Mutating a nanobody against an Actinomycetes aminotransferase

The target is an aminotransferase class I/class II large domain-containing protein from Actinomycetes.

Target sequence: MDAGAVRAAADRVRASGRRPRALYVVPDFANPSGTSMPLSARHELLAAAVEQDLYVLEDNPYGLFARTAQRVPTLKRLDEHRRVVYLGSFAKTCFPGARVGYAIADQPVVAPDGSVTLLADQLSKIKSMTTVNTSPLAQAVVGGMLVTYGCRLRVLNEERIRRYRERLDALLAALGRCFGGDPGYVWNVPGGGFFLVLTVPFVADEAALTRSARDHGVLWTPMSYFYAGAGGDRQIRLSCSYLEVDEIDEGVRRLRGFTRDA

Starting nanobody, numbered sequentially along the chain: QVQLQESGGGLVQPGGSLRLSCAASGFTFSRSPMSWVRQAPGEGREWVSVILPGGTPLYYVDSVKGRFTIARDNVKNTLYLLMDSLKSDDTAVYYCAKLGSIILKSGPRYWGQGTQVTVSS

A model of the two together, with the target as the first chain:
């Protein structure tokens, strides 16, 4: 999402008689494309958020799963106007199924009596009024892991990061082996995460998906499912997050078999 | 978190009908292939049916073809199994299950707690 798209979306919301309050963004390795916002786009987005009087809800479910050491700072780190609420989850980083997350929300909130608190304090009050269901055992497990590793999520997750990097590398390698040299098939090379997009010379709709599954035993996701209107008709999302390396290789071979029939 | 909650099971006479429902949350249901799996007493788990995100039925196990219908409501995030002409061999715990993005016969990734269907005279 770029600054122009933010302005256009805000204008559309205003034209419908409503007031835009926030935007939600995943800057790193986003589902479905696996793309990341470059630094200049991050600055432009933050400037647009100030201009449009928006909060920015930054979600970062994939950011630790980089293929390289090169990183772009989070929107929260770049934020000079306290517009960004950073949303985190421990489900992919500490313990799958823990259902524990966090928010970093340092925005000042002025009470009717003139006192100043933090937005995080208000969110904590709302959470306590709406749920007491966060598992104490899950919180204790996550807390113990954080204490043990000095709150360094990258250290805590070194093996998991390595494993997911191997899966993405395996997917890219298999695409190169099966589709390399074929100009009808082009894919992006994401800097990390779990997803990429393969552009194909056929219409990748549910009819094509049905034939792929029935005749070749492989499923994929039409990119058109991620568009509100037109878009993504000749693109598929591939995911490697739940597959072993040999399953990834077999899946791409089956996909190539299907594409010969398409 | 993926959450799948089955309902609609029960005791029914042979030849009867049931409708199973599965309420789904914690993922984008409308973009996910979904399935029903059953486990009879003392048996392994069996794929019953699979449905694509757009609502196209992909697969039925031979023993239920013509009798069972898989369906989904992407507005309500609900998966259904319409079971007609039930037989004693259909007695099982039925599980709602979410499939991954690539099928390599690895099985479903996420499961509900199941709902018991008992067909007895």
């Amino acid at each position: 999402m770029d600054a122009g798209a933010v302005r256009a979306a805000a204008d559309r919301v205003r034209a419908s008689g409503r007031r835009p309050r926030a935007l939600y963004v995943v800057p790193d390795f986003a589902n479905p494309s696996g793309t990341s916002m470059p630094l200049s786009a991050r600055h432009e987005l933050l400037a647009a958020a100030v201009e449009q009087d928006l909060y920015v809800l930054e979600d970062n479910p994939y950011g630790l799963f980089a293929r390289t050491a090169q990183r772009v700072p989070t929107l929260k780190r770049l934020d000079e106007h306290r517009r960004v609420v950073y949303l985190g989850s421990f489900a992919k980083t500490c313990f799958p199924g823990a259902r524990v997350g966090y928010a970093i929300a340092d925005q000042p909130v002025v009470a009717p009596d003139g006192s100043v608190t933090l937005l995080a304090d208000q969110l904590s009050k709302i959470k306590s009024m709406t749920t007491v269901n966060t598992s104490p055992l899950a919180q204790a497990v996550v807390g113990g892991m954080l204490v043990t590793y000095g709150c360094r999520l990258r250290v805590l997750n070194e093996e998991r990061i390595r494993r997911y990097r191997e899966r993405l590398d395996a997917l890219l390698a298999a695409l190169g082996r099966c589709f390399g040299g074929d100009p009808g098939y082009v894919w992006n090379v994401p800097g990390g995460g779990f997803f990429l997009v393969l552009t194909v010379p056929f219409v990748a709709d549910e009819a094509a998906l049905t034939r792929s599954a029935r005749d070749h035993g492989v499923l994929w996701t039409p990119m058109s499912y991620f568009y509100a209107g037109a878009g993504g008709d000749r693109q598929i999302r591939l995911s490697c997050s739940y597959l072993e390396v040999d399953e990834i290789d077999e899946g791409v071979r089956r996909l190539r078999g299907f594409t010969r029939d398409a | 978190q993926v959450q799948l909650q089955e309902s609609g099971g029960g005791l029914v006479q042979p030849g009867g009908s049931l409708r199973l429902s599965c309420a789904a949350s914690g993922f984008t249901f409308s973009r996910s292939p979904m399935s029903w799996v059953r486990q009879a007493p003392g048996e392994g788990r069996e794929w019953v049916s699979v449905i694509l995100p757009g609502g196209t039925p992909l697969y039925y196990v031979d023993s239920v073809k013509g009798r069972f219908t898989i369906a989904r409501d992407n507005v309500k995030n609900t998966l259904y199994l319409l079971m007609d002409s039930l037989k004693s061999d259909d007695t099982a715990v039925y599980y709602c299950a979410k499939l991954g993005s690539i099928i390599l016969k690895s099985g479903p990734r996420y499961w509900g707690q199941g709902t018991q269907v008992t067909v007895s005279s």

All structures and binding outcomes described here come from computation, not experiment.

Design 1. I102→M changes a CDR3 isoleucine that rests against target V218, L243 and G251. Predicted affinity increases. Methionine keeps these contacts and adds a backbone-to-backbone hydrogen bond with target L219, while binder L104 gains contact with target A213 and L219. The flexible, unbranched side chain may let the loop settle closer. M102 joins the parent sequence, the best design so far.

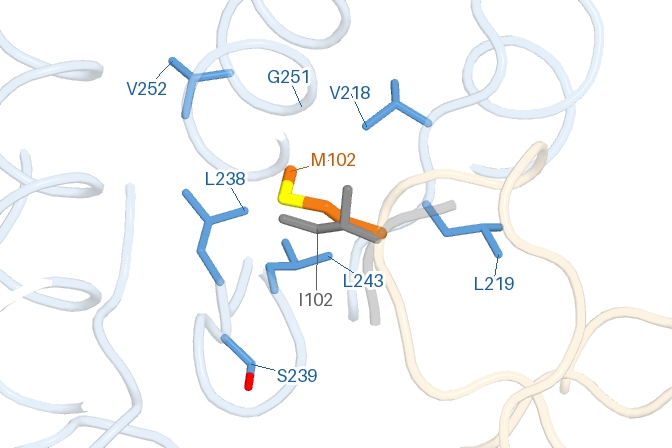
I102→M near target V218, L219, L243 and G251, with the old side chain gray, the new one orange and target residues blue. These views use one predicted model apiece and draw its polar contacts as dashes; the text goes by what most predictions agree on, which may be fewer bonds.

Design 2. L58→Q replaces a CDR2 leucine lying on target A213 and R214. Predicted affinity is much lower, and no reliable binding pose emerges. A polar amide probably suits the alanine methyl and arginine's hydrocarbon stem poorly. L58 stays.

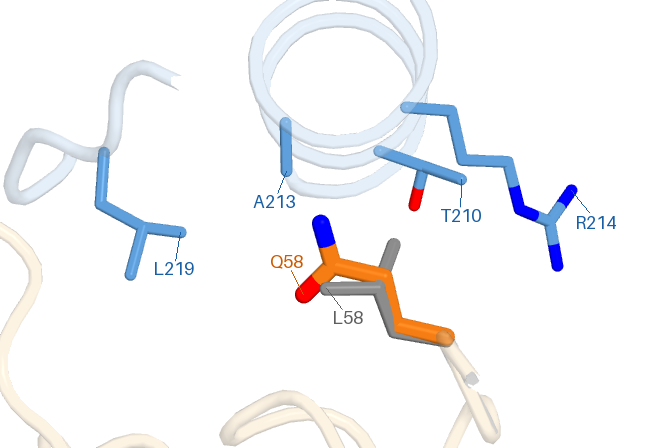
L58→Q, overlaid on the parent's pose, near target T210, A213 and R214.

Design 3. L52→Q alters the CDR2 leucine that meets target E206, L209 and T210. The mutation is predicted to be strongly deleterious. The nanobody's placement becomes uncertain, suggesting that this stretch of target helix needs a nonpolar partner. L52 is kept.

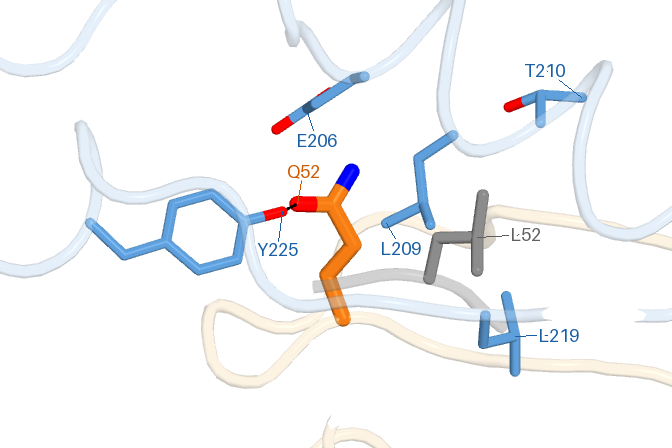
L52→Q beside target E206, L209 and T210.

Design 4. G100→D adds an acidic side chain where CDR3 only grazes target Y242. Predicted affinity is higher. Aspartate also makes little contact with Y242, and binder L104 loses its packing with target A213 and G217 and its backbone hydrogen bond to G217. The contacts do not explain the gain, but D100 is carried forward.

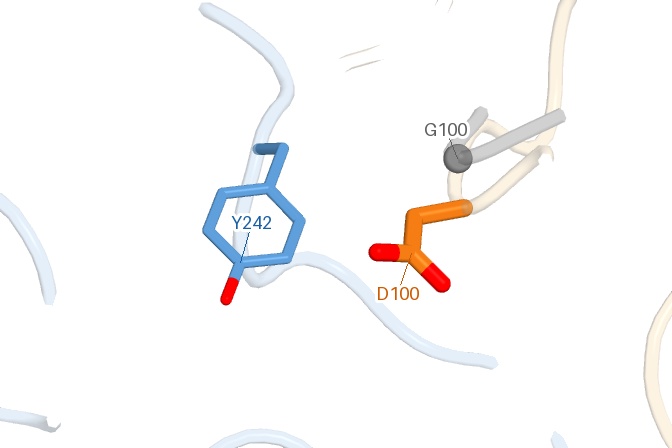
G100→D next to target Y242.

Design 5. L58→N revisits the leucine covering target A213 and R214. Predicted affinity decreases sharply, and the complex cannot be modelled with confidence. Amides of different lengths fare alike, which points to the loss of hydrophobic packing. The parent sequence keeps L58.

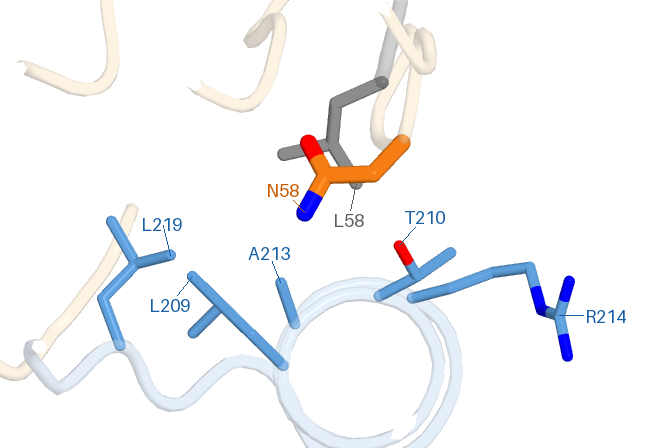
L58→N near target T210, A213 and R214.

Design 6. L52→Y puts an aromatic ring in place of the leucine touching target E206, L209 and T210. Predicted affinity is far lower, with no dependable pose. Together with the glutamine result, this suggests a need for a nonpolar side chain of moderate size, so leucine remains.

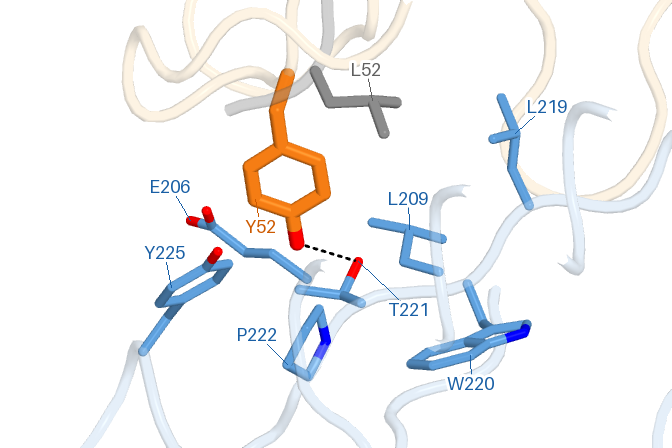
L52→Y among target E206, L209, L219 and Y225.

Design 7. R109→K swaps the CDR3 arginine leaning on target Y242 for another basic residue. The mutation is predicted to be neutral. Lysine still reaches the tyrosine, so either long, positive side chain seems adequate. R109 is retained.

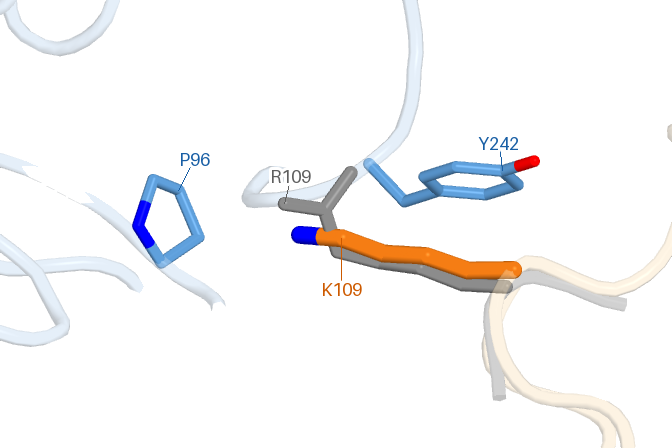
R109→K with target P96 and Y242.

Design 8. P53→Y replaces a CDR2 proline set against target Y225. Predicted affinity decreases greatly. Tyrosine touches target L209, T221, P222 and Y225 and hydrogen-bonds to T221 and the W220 backbone. Binder Q1, L104 and Y110 also gain contacts, while binder R31 stops packing against Y225. This richer interface does not account for the drop; proline's compact, rigid ring may be needed to shape the loop. P53 stays.

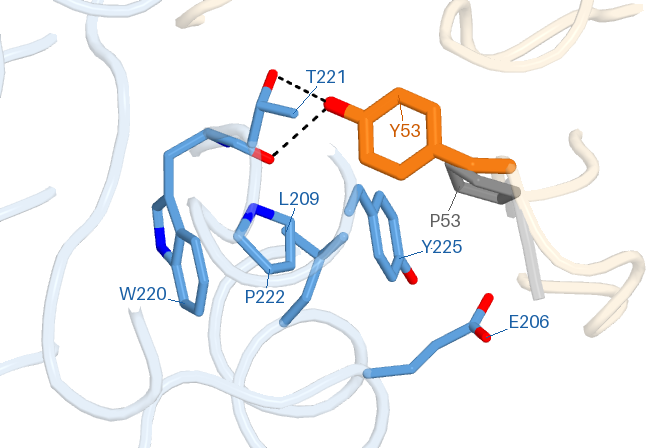
P53→Y among target L209, W220, T221, P222 and Y225.

Design 9. P53→R exchanges the same proline beside target Y225 for a long, charged residue. Predicted affinity is much lower, and the binding pose is unresolved. As with tyrosine, added bulk or lost rigidity may disturb CDR2, and proline is kept.

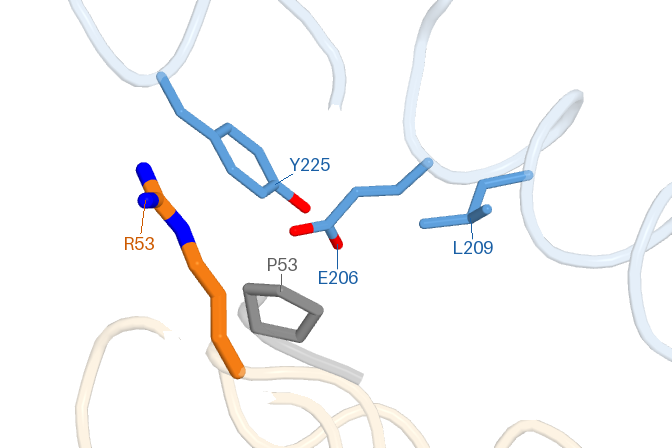
P53→R near target E206, L209 and Y225.

Design 10. R31→Q changes a CDR1 arginine that contacts target Y225 and F226 and hydrogen-bonds to the Y225 backbone. Predicted affinity is essentially unchanged. Glutamine preserves the hydrogen bond and the F226 contact, so the charge and the packing against Y225 appear dispensable. The parent sequence retains R31.

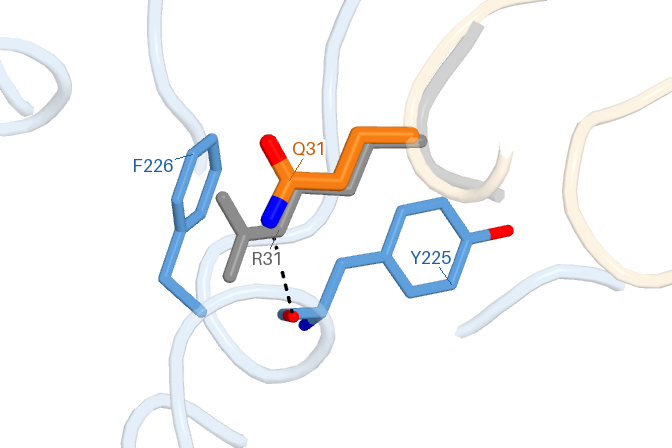
R31→Q beside target Y225 and F226.

Design 11. L99→M alters a CDR3 leucine that just brushes target L219. The effect is predicted to be neutral. Methionine is equally peripheral, which may be why the swap matters little, although binder L104 regains its packing and backbone hydrogen bond with target G217. L99 remains.

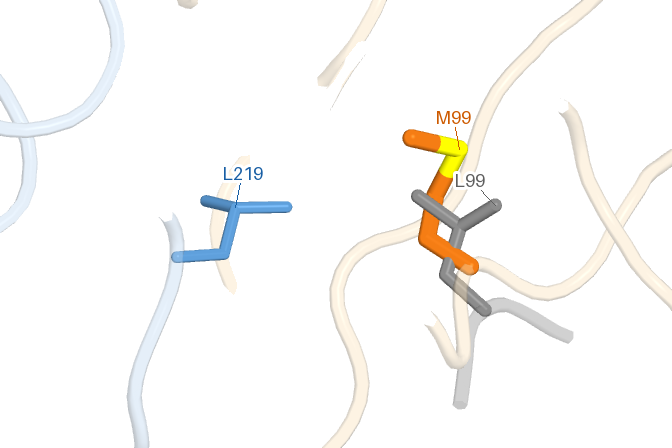
L99→M next to target L219.

Design 12. I103→L moves the branch point of a CDR3 side chain touching target E247 and R254. The mutation is predicted to be beneficial. Leucine lies against target E247, E250 and G251. Binder K105 forms a salt bridge with E250, and binder L104 recovers its packing and backbone hydrogen bond with target G217, though binder M102 leaves target L243. Leucine's shape plausibly seats the loop better along this helix. L103 enters the parent sequence.

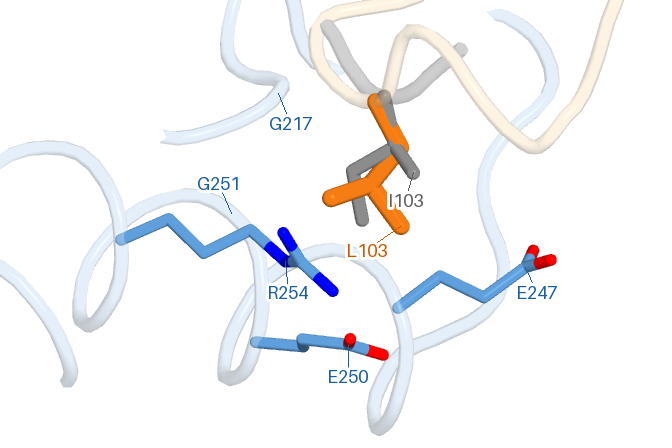
I103→L near target E247, E250, G251 and R254.

Design 13. G54→S adds a side chain to a CDR2 glycine whose backbone hydrogen-bonds to target E206. Predicted affinity decreases steeply. Serine makes its own hydrogen bond to E206, but binder G55 and T56 lose their backbone bonds to it. Glycine probably allows the turn to wrap around the carboxylate, and it is kept.

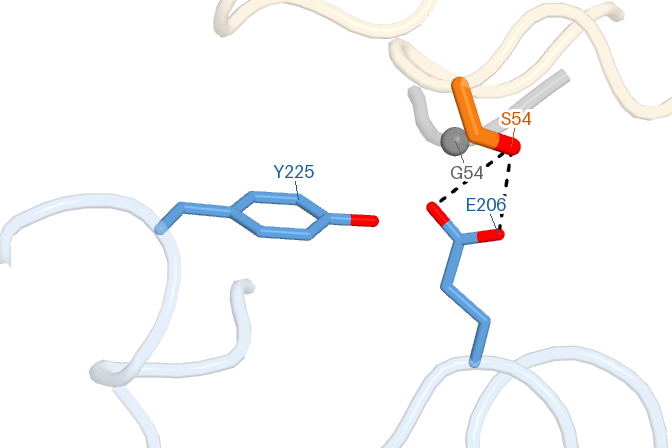
G54→S with target E206 and Y225.

Design 14. R109→I substitutes a shorter, branched residue for the arginine on target Y242. Predicted affinity is lower. Isoleucine makes no lasting target contact, binder L103 loses target G251, and the salt bridge from binder K105 to target E250 disappears. Since lysine is tolerated, reach or positive charge likely matters here. R109 stays.

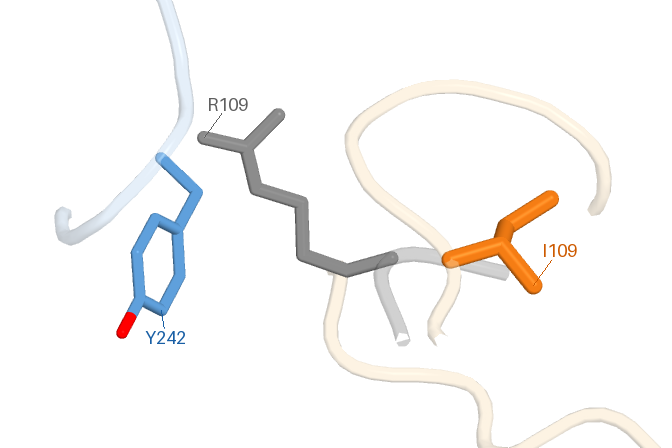
R109→I beside target Y242.

Design 15. K105→R changes the CDR3 lysine that pairs with target E250 while lying near the positive target R254. Predicted affinity holds steady. Arginine keeps both the salt bridge and the like-charged neighbour, so the balance of attraction and repulsion is probably similar. K105 is retained.

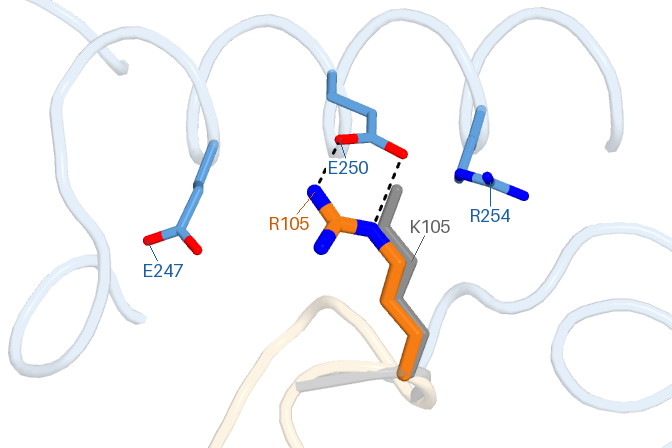
K105→R near target E247, E250 and R254.

Design 16. D100→E lengthens the aspartate, which in the current parent sequence rests against target Y242. The mutation is predicted to be neutral. Glutamate makes the same contact, and its extra methylene appears to offer nothing more. D100 remains.

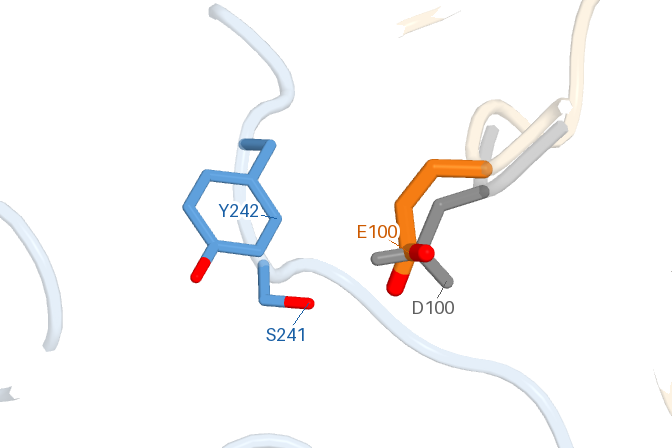
D100→E with target S241 and Y242.

Design 17. Y110→F removes the hydroxyl from a CDR3 tyrosine that both touches and hydrogen-bonds to target Y242. Predicted affinity is about the same. Phenylalanine keeps the packing without the hydrogen bond, suggesting that the hydroxyl contributes little. Y110 is kept.

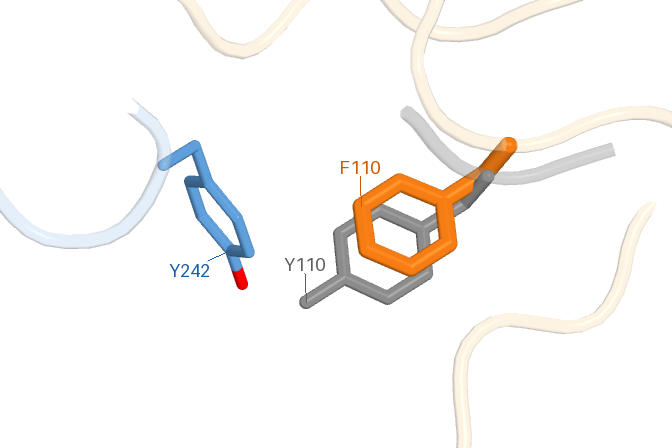
Y110→F next to target Y242.

The best overall is design 12, which carries G100→D/I102→M/I103→L. Its predicted affinity is much higher than that of the starting nanobody, and its interface is modelled with confidence.

Final sequence: QVQLQESGGGLVQPGGSLRLSCAASGFTFSRSPMSWVRQAPGEGREWVSVILPGGTPLYYVDSVKGRFTIARDNVKNTLYLLMDSLKSDDTAVYYCAKLDSMLLKSGPRYWGQGTQVTVSS

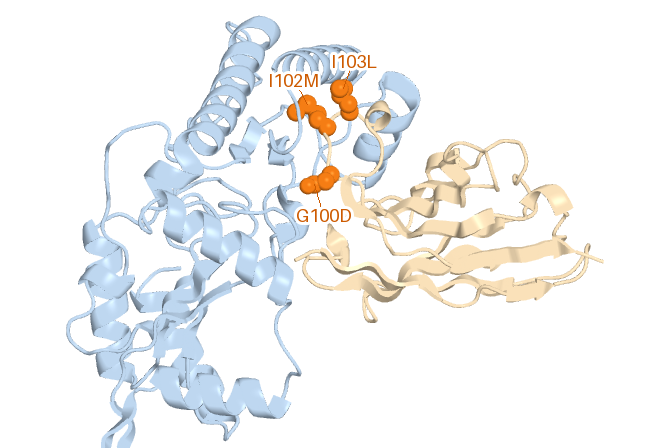
The final complex, with the target pale blue, the binder pale orange and the side chains of G100→D/I102→M/I103→L as orange spheres.

Against the target helix running from E206 to R214, the predictions favor an unaltered CDR2. Binder L52 and L58 supply medium-sized hydrophobic side chains, P53 fits against the nearby target Y225, and the backbone of binder G54, G55 and T56 holds target E206. They disfavor amides in place of either leucine, bulky residues at binder positions 52 and 53, and even a serine at 54.

In CDR3, the predictions favor methionine at 102, whose backbone pairs with target L219, and leucine at 103, along target E247, E250 and G251. They also favor an acidic residue over glycine at 100, and a long, basic residue over isoleucine at 109, both near target Y242. Other binder positions allow some choice: lysine or arginine at 105 opposite target E250, tyrosine or phenylalanine at 110 against target Y242, and arginine or glutamine at 31 to hydrogen-bond to the backbone of target Y225.